The binder covers a surface of an N-acetyltransferase from Neptunomonas where a glycine-rich loop, a stretch near the N-terminus and neighbouring helices meet. Every structure and binding outcome described here is a computational prediction, not a measurement.

Target sequence: MLASSRLILRTATAEDAPFIYQLYNEPSFKEHIADKNIHSLDAAKQYLCDGPFAKAAGLGLFVVETKADSKAIGVCGLIQRDELPRPDLGYALLPDAWGCGYAFEAAKCVIDSANDSEILAICRPSNTKSAAVLTRLGFKVLRPITVANVTNDLYSLGTD

Starting 92-residue minibinder: GPGAASPGGPSLEERRRRFRRDLRTVAREYRARGASSRRERRRQRRAVRREAAELYANYFEEDPDFVMTPEEAAETRREAEELLAEVLAELQ

Here is the predicted structure of the unmutated complex.
Amino acid sequence: MLASSRLILRTATAEDAPFIYQLYNEPSFKEHIADKNIHSLDAAKQYLCDGPFAKAAGLGLFVVETKADSKAIGVCGLIQRDELPRPDLGYALLPDAWGCGYAFEAAKCVIDSANDSEILAICRPSNTKSAAVLTRLGFKVLRPITVANVTNDLYSLGTD
Amino acid sequence: GPGAASPGGPSLEERRRRFRRDLRTVAREYRARGASSRRERRRQRRAVRREAAELYANYFEEDPDFVMTPEEAAETRREAEELLAEVLAELQ
């Protein structure tokens, strides 16, 4: 479990299936990130078991909650993809949580807890909100990269 | 990694409400820690001001798709400054 001034980042459980179902079916998530084909609560439960969710400290996505009302608002963590030589920062928030600095705050918690000397990130060029978060965190653009047939900008953060 | 972008973020009124809630929470947490000296009280007030500025930026200035009119921005700034003064007075 990680914590910031306004957030708690916790491991997911099967009880998060309704939240994961909601988040991964948001039109903005599908448009800007990916369609994971999570078409039922049972599929969401399976994805919580098989997907890139953290089991303890270290790699994987945490559920992001606000401290104020213990409301799950998104996911954030480090993912190791086959296409990349280092873990990459991933996050997604429900629309009601955008524009409040939560993505920056959650991502900073993850970065500050990491042992990696370099952290990567990928972001579609059209996703200006995510690009702004990455820039504020200190990431630098390296080059374009194709992941799952989608062109992204590849970002890098040295954590010396 | 996935990022979220949309013009559908929280309304100005919802952002103002969350700002007030969070600033009061920050101030309450500093009050609960206590302060035993003038130097420590001064340090707390500086920390609360710093966190208020961060909260303000987070709710009103960081989203490139969220724009306030000059009148809305002035009102939002004034209300934020009034609340900050209130919570700082409670720390003395």

Initially, the binder's first helix reaches target R6 and the loop around G99, its second helix lies across C100, G101 and R136, and the following loop meets K129. All replacements are in the binder. Each mutant is made from and compared with the baseline, the best design so far.

## Mutant 1

R18→M replaces a first-helix arginine that forms a salt bridge and a backbone hydrogen bond with target D96. The mutant is predicted to bind more tightly and becomes the baseline. M18 packs on target C100 and the pose shifts: binder P10 meets target G99 and binder N58 forms a backbone hydrogen bond with target G101, although binder R21 loses its bond to target Y102. A flexible nonpolar side chain may allow closer seating on this loop.

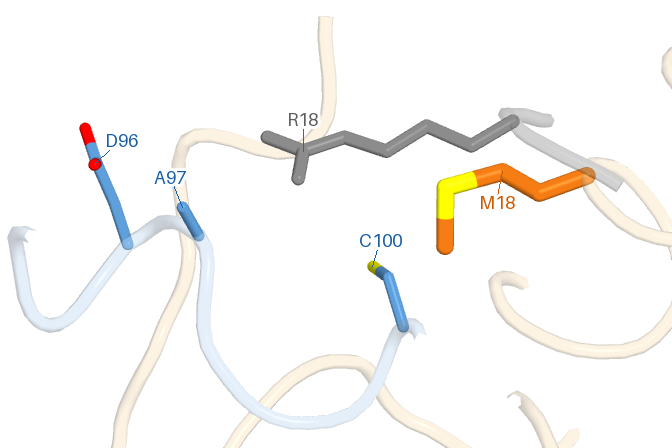
R18→M near target D96, A97 and C100, with the old side chain gray, the new one orange and target residues blue. Throughout, dashed lines are the polar contacts of just the one model drawn; the text counts only contacts that most of the models share.

## Mutant 2

P10→L alters a proline in the N-terminal loop that rests on target G99. Predicted affinity is lower, and proline stays. Leucine only grazes target W98 and C100. The compact, rigid ring probably fits the exposed glycine backbone better.

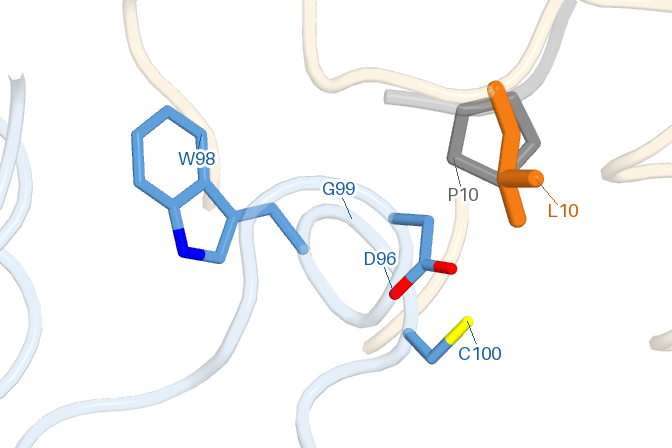
P10→L near target W98, G99 and C100.

## Mutant 3

D22→K and E54→S are made together. First-helix D22 forms a salt bridge with target R6, while second-helix E54 packs on target F104 and makes a backbone hydrogen bond with R136. Predicted binding is greatly reduced, and neither is kept. The complex cannot be modelled with confidence. Lysine may repel R6 and serine may be too short to cover F104, but their effects cannot be separated.

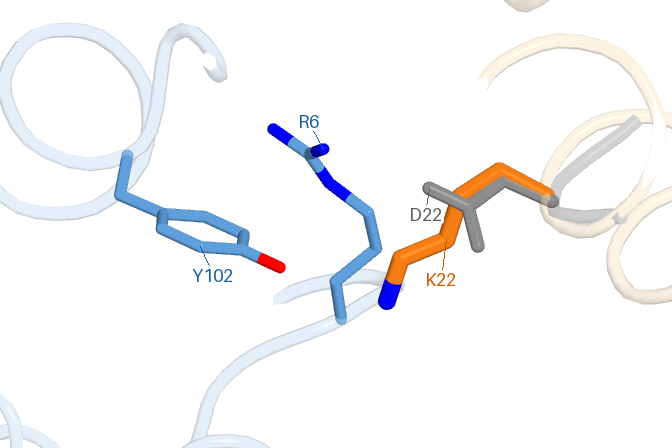
D22→K, laid onto the baseline pose, near target R6 and Y102.

## Mutant 4

R15→Q changes a first-helix arginine that lies against target G99 and hydrogen-bonds to its backbone. This replacement is expected to reduce affinity sharply and is dropped. No reliable binding pose emerges. Glutamine can also donate hydrogen bonds, so arginine's reach or positive charge probably matters here.

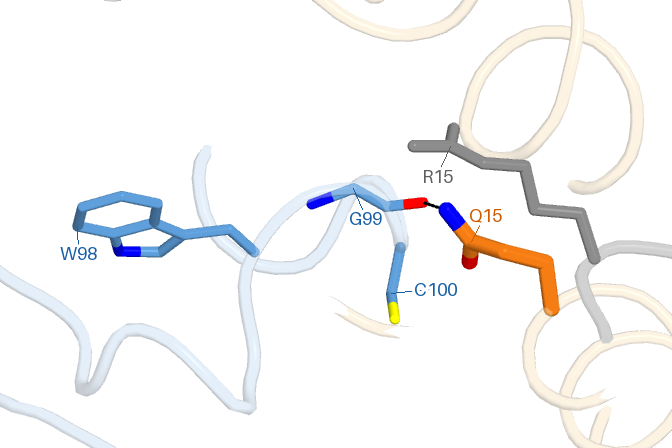
R15→Q near target W98, G99 and C100.

## Mutant 5

M18→L and F19→Y alter adjacent first-helix residues. M18 packs on target C100, whereas F19 has no persistent target contact. The pair is superior by the score and is carried forward. L18 only brushes C100 and Y19 stays off the target, while binder E62 regains packing on target R136. These contacts do not clearly explain the gain or assign it to either replacement.

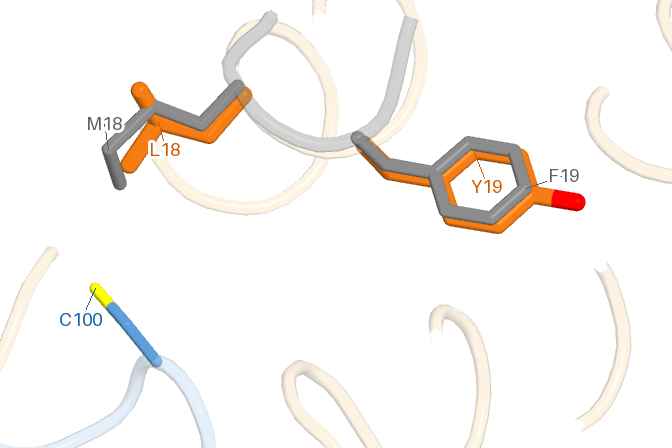
M18→L and F19→Y, with target C100.

## Mutant 6

Y56→F and A57→V lie in the second helix, where Y56 makes no lasting target contact and A57 lightly touches target R136. Predicted affinity is higher, so both enter the baseline. V57 now packs on R136, while F56 remains off the interface. The larger valine plausibly covers the arginine's aliphatic stem, though F56 could contribute through the binder's fold.

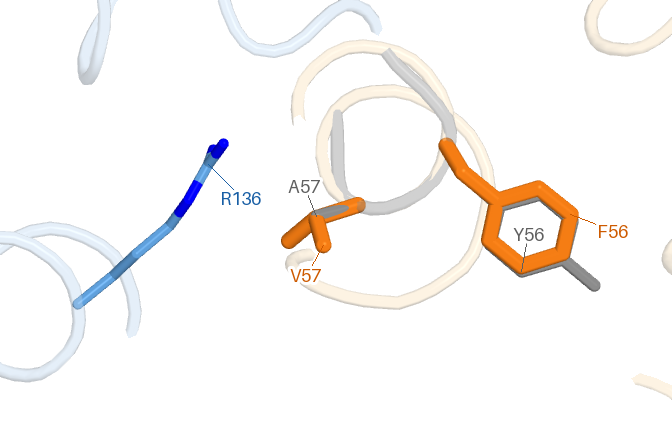
A57→V and Y56→F, with target R136.

## Mutant 7

T25→R changes a first-helix residue without stable target contacts, and P64→E replaces a loop proline packed on target T128, K129 and A132. The mutant is predicted to bind far more weakly and is discarded. R25 hydrogen-bonds to the backbone of target S5 but approaches the like-charged K67, and E64 scarcely reaches K129. Binder D22 loses its salt bridge to target R6, and binder E54 leaves target F104. Repulsion and lost packing may both contribute.

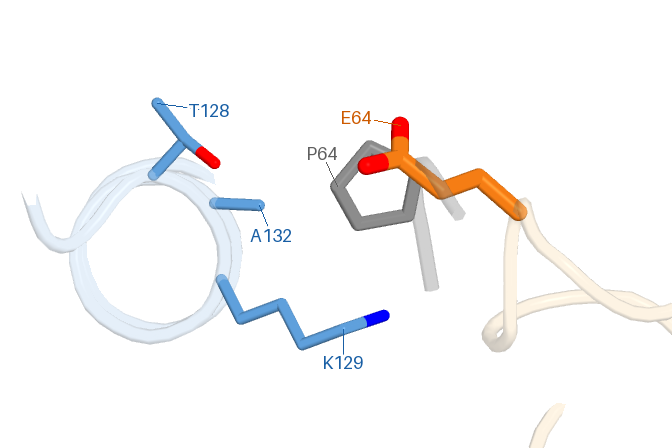
P64→E near target T128, K129 and A132.

## Mutant 8

L18→M restores methionine where leucine grazes target C100, and T25→R again replaces the noncontacting threonine. Predicted binding is essentially unchanged, so the baseline stands. M18 brushes target C100 and Y102, R25 bonds to the S5 backbone and packs on K67, and binder E29 pairs with target K67. These gains may offset lost contacts between binder P10, D22 and E54 and target G99, R6 and F104, respectively.

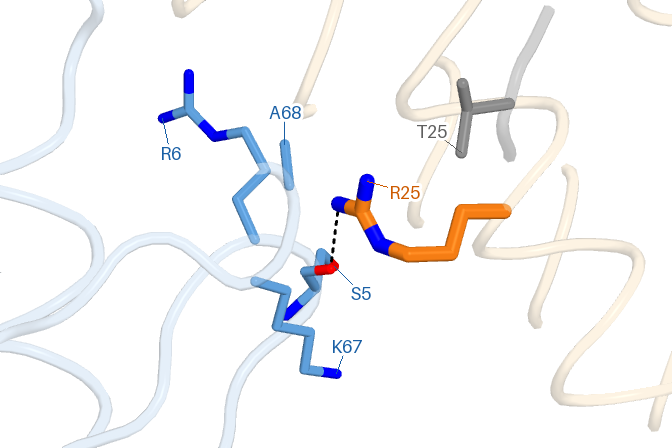
T25→R near target S5, R6, K67 and A68.

## Mutant 9

T25→R is now made alone, at a position with no regular target partner. It is expected to reduce affinity and is not retained. R25 hydrogen-bonds to target S5, including its backbone, but this evidently does not pay off. The nearby positive charges of target R6 and K67 may disfavor arginine. Comparison with mutant 8 suggests that methionine at position 18 compensates in this setting.

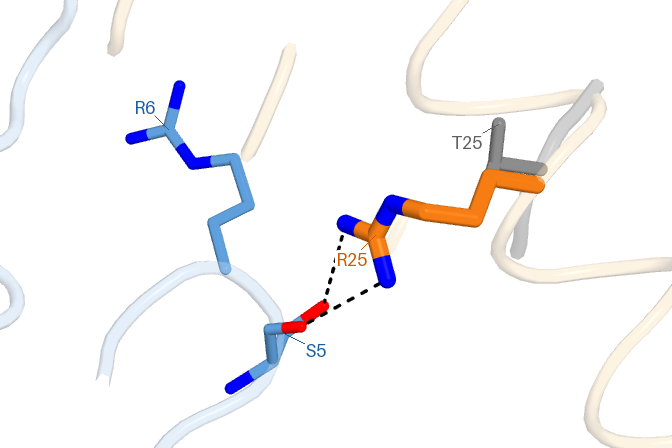
T25→R near target S5 and R6.

## Mutant 10

G1→S, at the N-terminus, accompanies T25→R; neither original residue consistently touches the target. This combination is inferior by the score and is set aside. Neither new residue finds a steady partner, and binder E54 loses its backbone hydrogen bond with target R136. The outcome resembles that of T25→R alone, so serine need not be responsible.

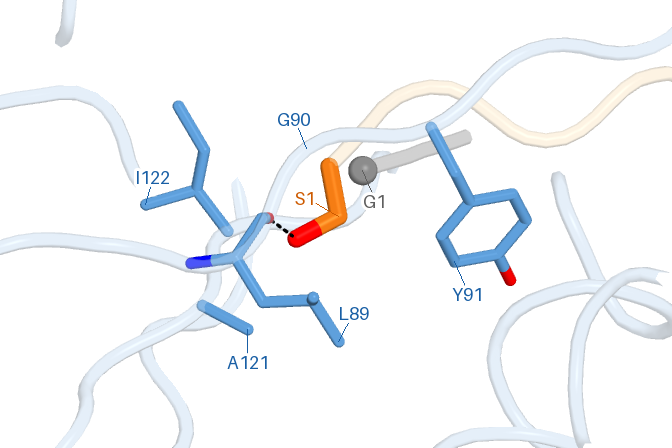
G1→S with target Y91, A121 and I122.

## Mutant 11

P64→E alone removes the proline lying on target T128, K129 and A132. Predicted binding is reduced, and the baseline keeps P64. Glutamate hydrogen-bonds to T128 and packs on K129 but gives up A132. The pose shifts, and the backbone bond between binder E54 and target R136 disappears. Proline's nonpolar ring and loop rigidity appear more useful than an added negative charge. Both replacements in mutant 7 are thus unfavorable individually.

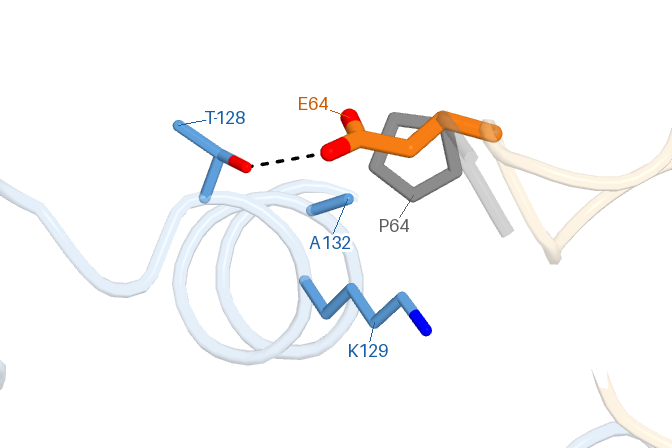
P64→E near target T128, K129 and A132.

## Mutant 12

G1→Q changes the terminal glycine, which has no settled target contact. Predicted affinity stays about the same, and the replacement is not adopted. Glutamine finds no partner either, consistent with a mobile chain end.

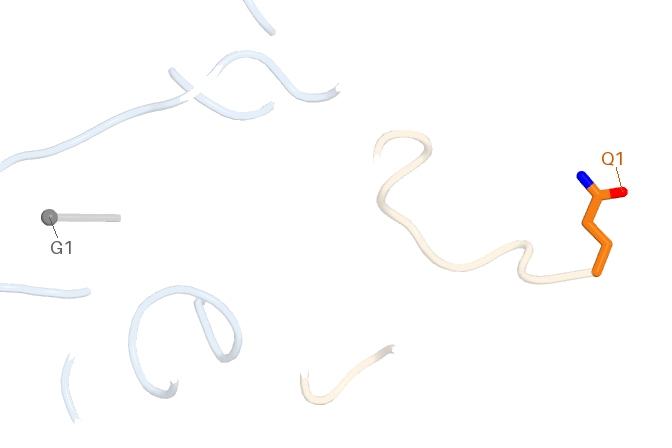
G1→Q, with the old binder laid onto the new pose and no target residue close enough to draw.

## Mutant 13

L83→V shortens a third-helix side chain away from the interface. Predicted binding is effectively unchanged, and leucine remains. V83 is also out of contact, which probably explains the tolerance. New packing of binder A5 on target K129 brings no evident benefit.

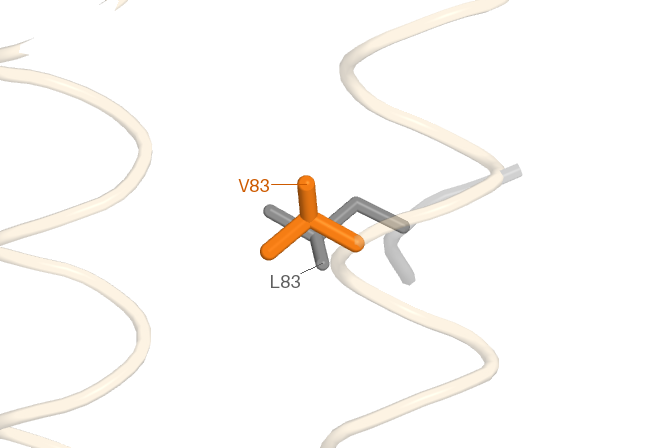
L83→V, with no target residue close enough to draw.

## Mutant 14

A5→V alters an N-terminal loop residue without steady contacts, while E62→F replaces a second-helix glutamate that packs on and forms a salt bridge with target R136. Predicted affinity is much lower, and both are rejected. V5 stays unengaged. F62 packs on target A132, V133 and R136 but cannot form the salt bridge, and backbone bonds from binder E54 and N58 to target R136 and G101 are lost. The bulky, uncharged ring is the likelier cause, although it is not tested alone.

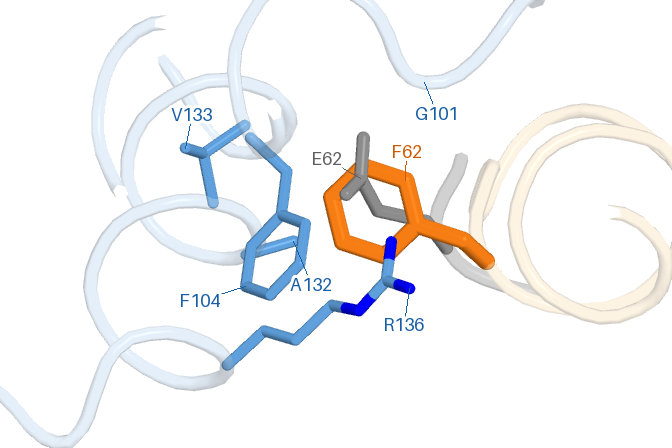
E62→F near target G101, A132, V133 and R136.

## Mutant 15

P2→A changes a noncontacting proline near the N-terminus, and V57→A trims the valine packed on target R136. The mutant is predicted to bind more weakly, leaving the baseline in place. A2 forms a backbone hydrogen bond with target I122 and packs on C123, but A57 barely reaches R136, and binder E51 loses its hydrogen bond to target S5. Together with mutant 6, this suggests a benefit from valine, though neither comparison isolates it.

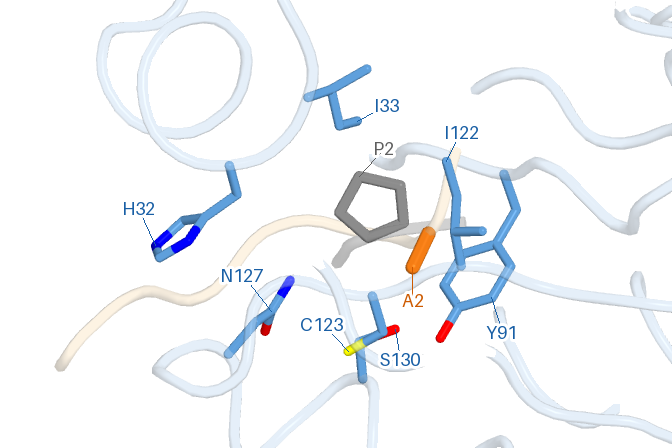
P2→A near target Y91, I122 and C123.

## Final design and target preferences

The best design is mutant 6, which differs from the start by R18→L, F19→Y, Y56→F and A57→V. It is predicted to bind far more tightly than the starting binder, and its interface is modelled with confidence.

Final sequence: GPGAASPGGPSLEERRRLYRRDLRTVAREYRARGASSRRERRRQRRAVRREAAELFVNYFEEDPDFVMTPEEAAETRREAEELLAEVLAELQ

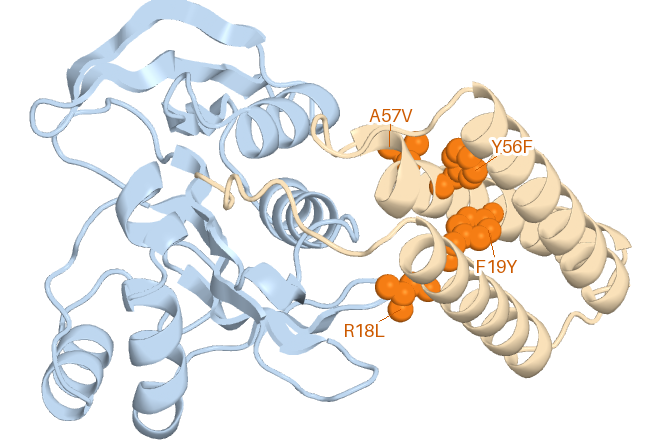
The final complex, with the target pale blue, the binder pale orange and side chains differing from the start as orange spheres.

Along the target's glycine-rich loop, the predictions favor binder R15 bonded to the G99 backbone, P10 resting on G99, and a nonpolar side chain rather than arginine at position 18. Around target R136, they favor acidic E62 and probably the modest hydrophobic bulk of V57. Binder E54 and N58 also hydrogen-bond to R136 while covering target F104 and G101.

At target T128, K129 and A132, the preferred residue is proline at binder position 64, flanked by D63 and D65, which pair with K129. Target R6 is met by binder D22, L55 and Y59, although these, like the flanking aspartates, are not tested singly.

The predictions argue against glutamine at binder position 15, leucine at 10, glutamate at 64 and, in most settings, arginine at 25. Evidence against lysine at 22, serine at 54 and phenylalanine at 62 comes only from paired replacements. Added hydrogen bonds or bulk do not by themselves raise predicted affinity, particularly where existing contacts are displaced.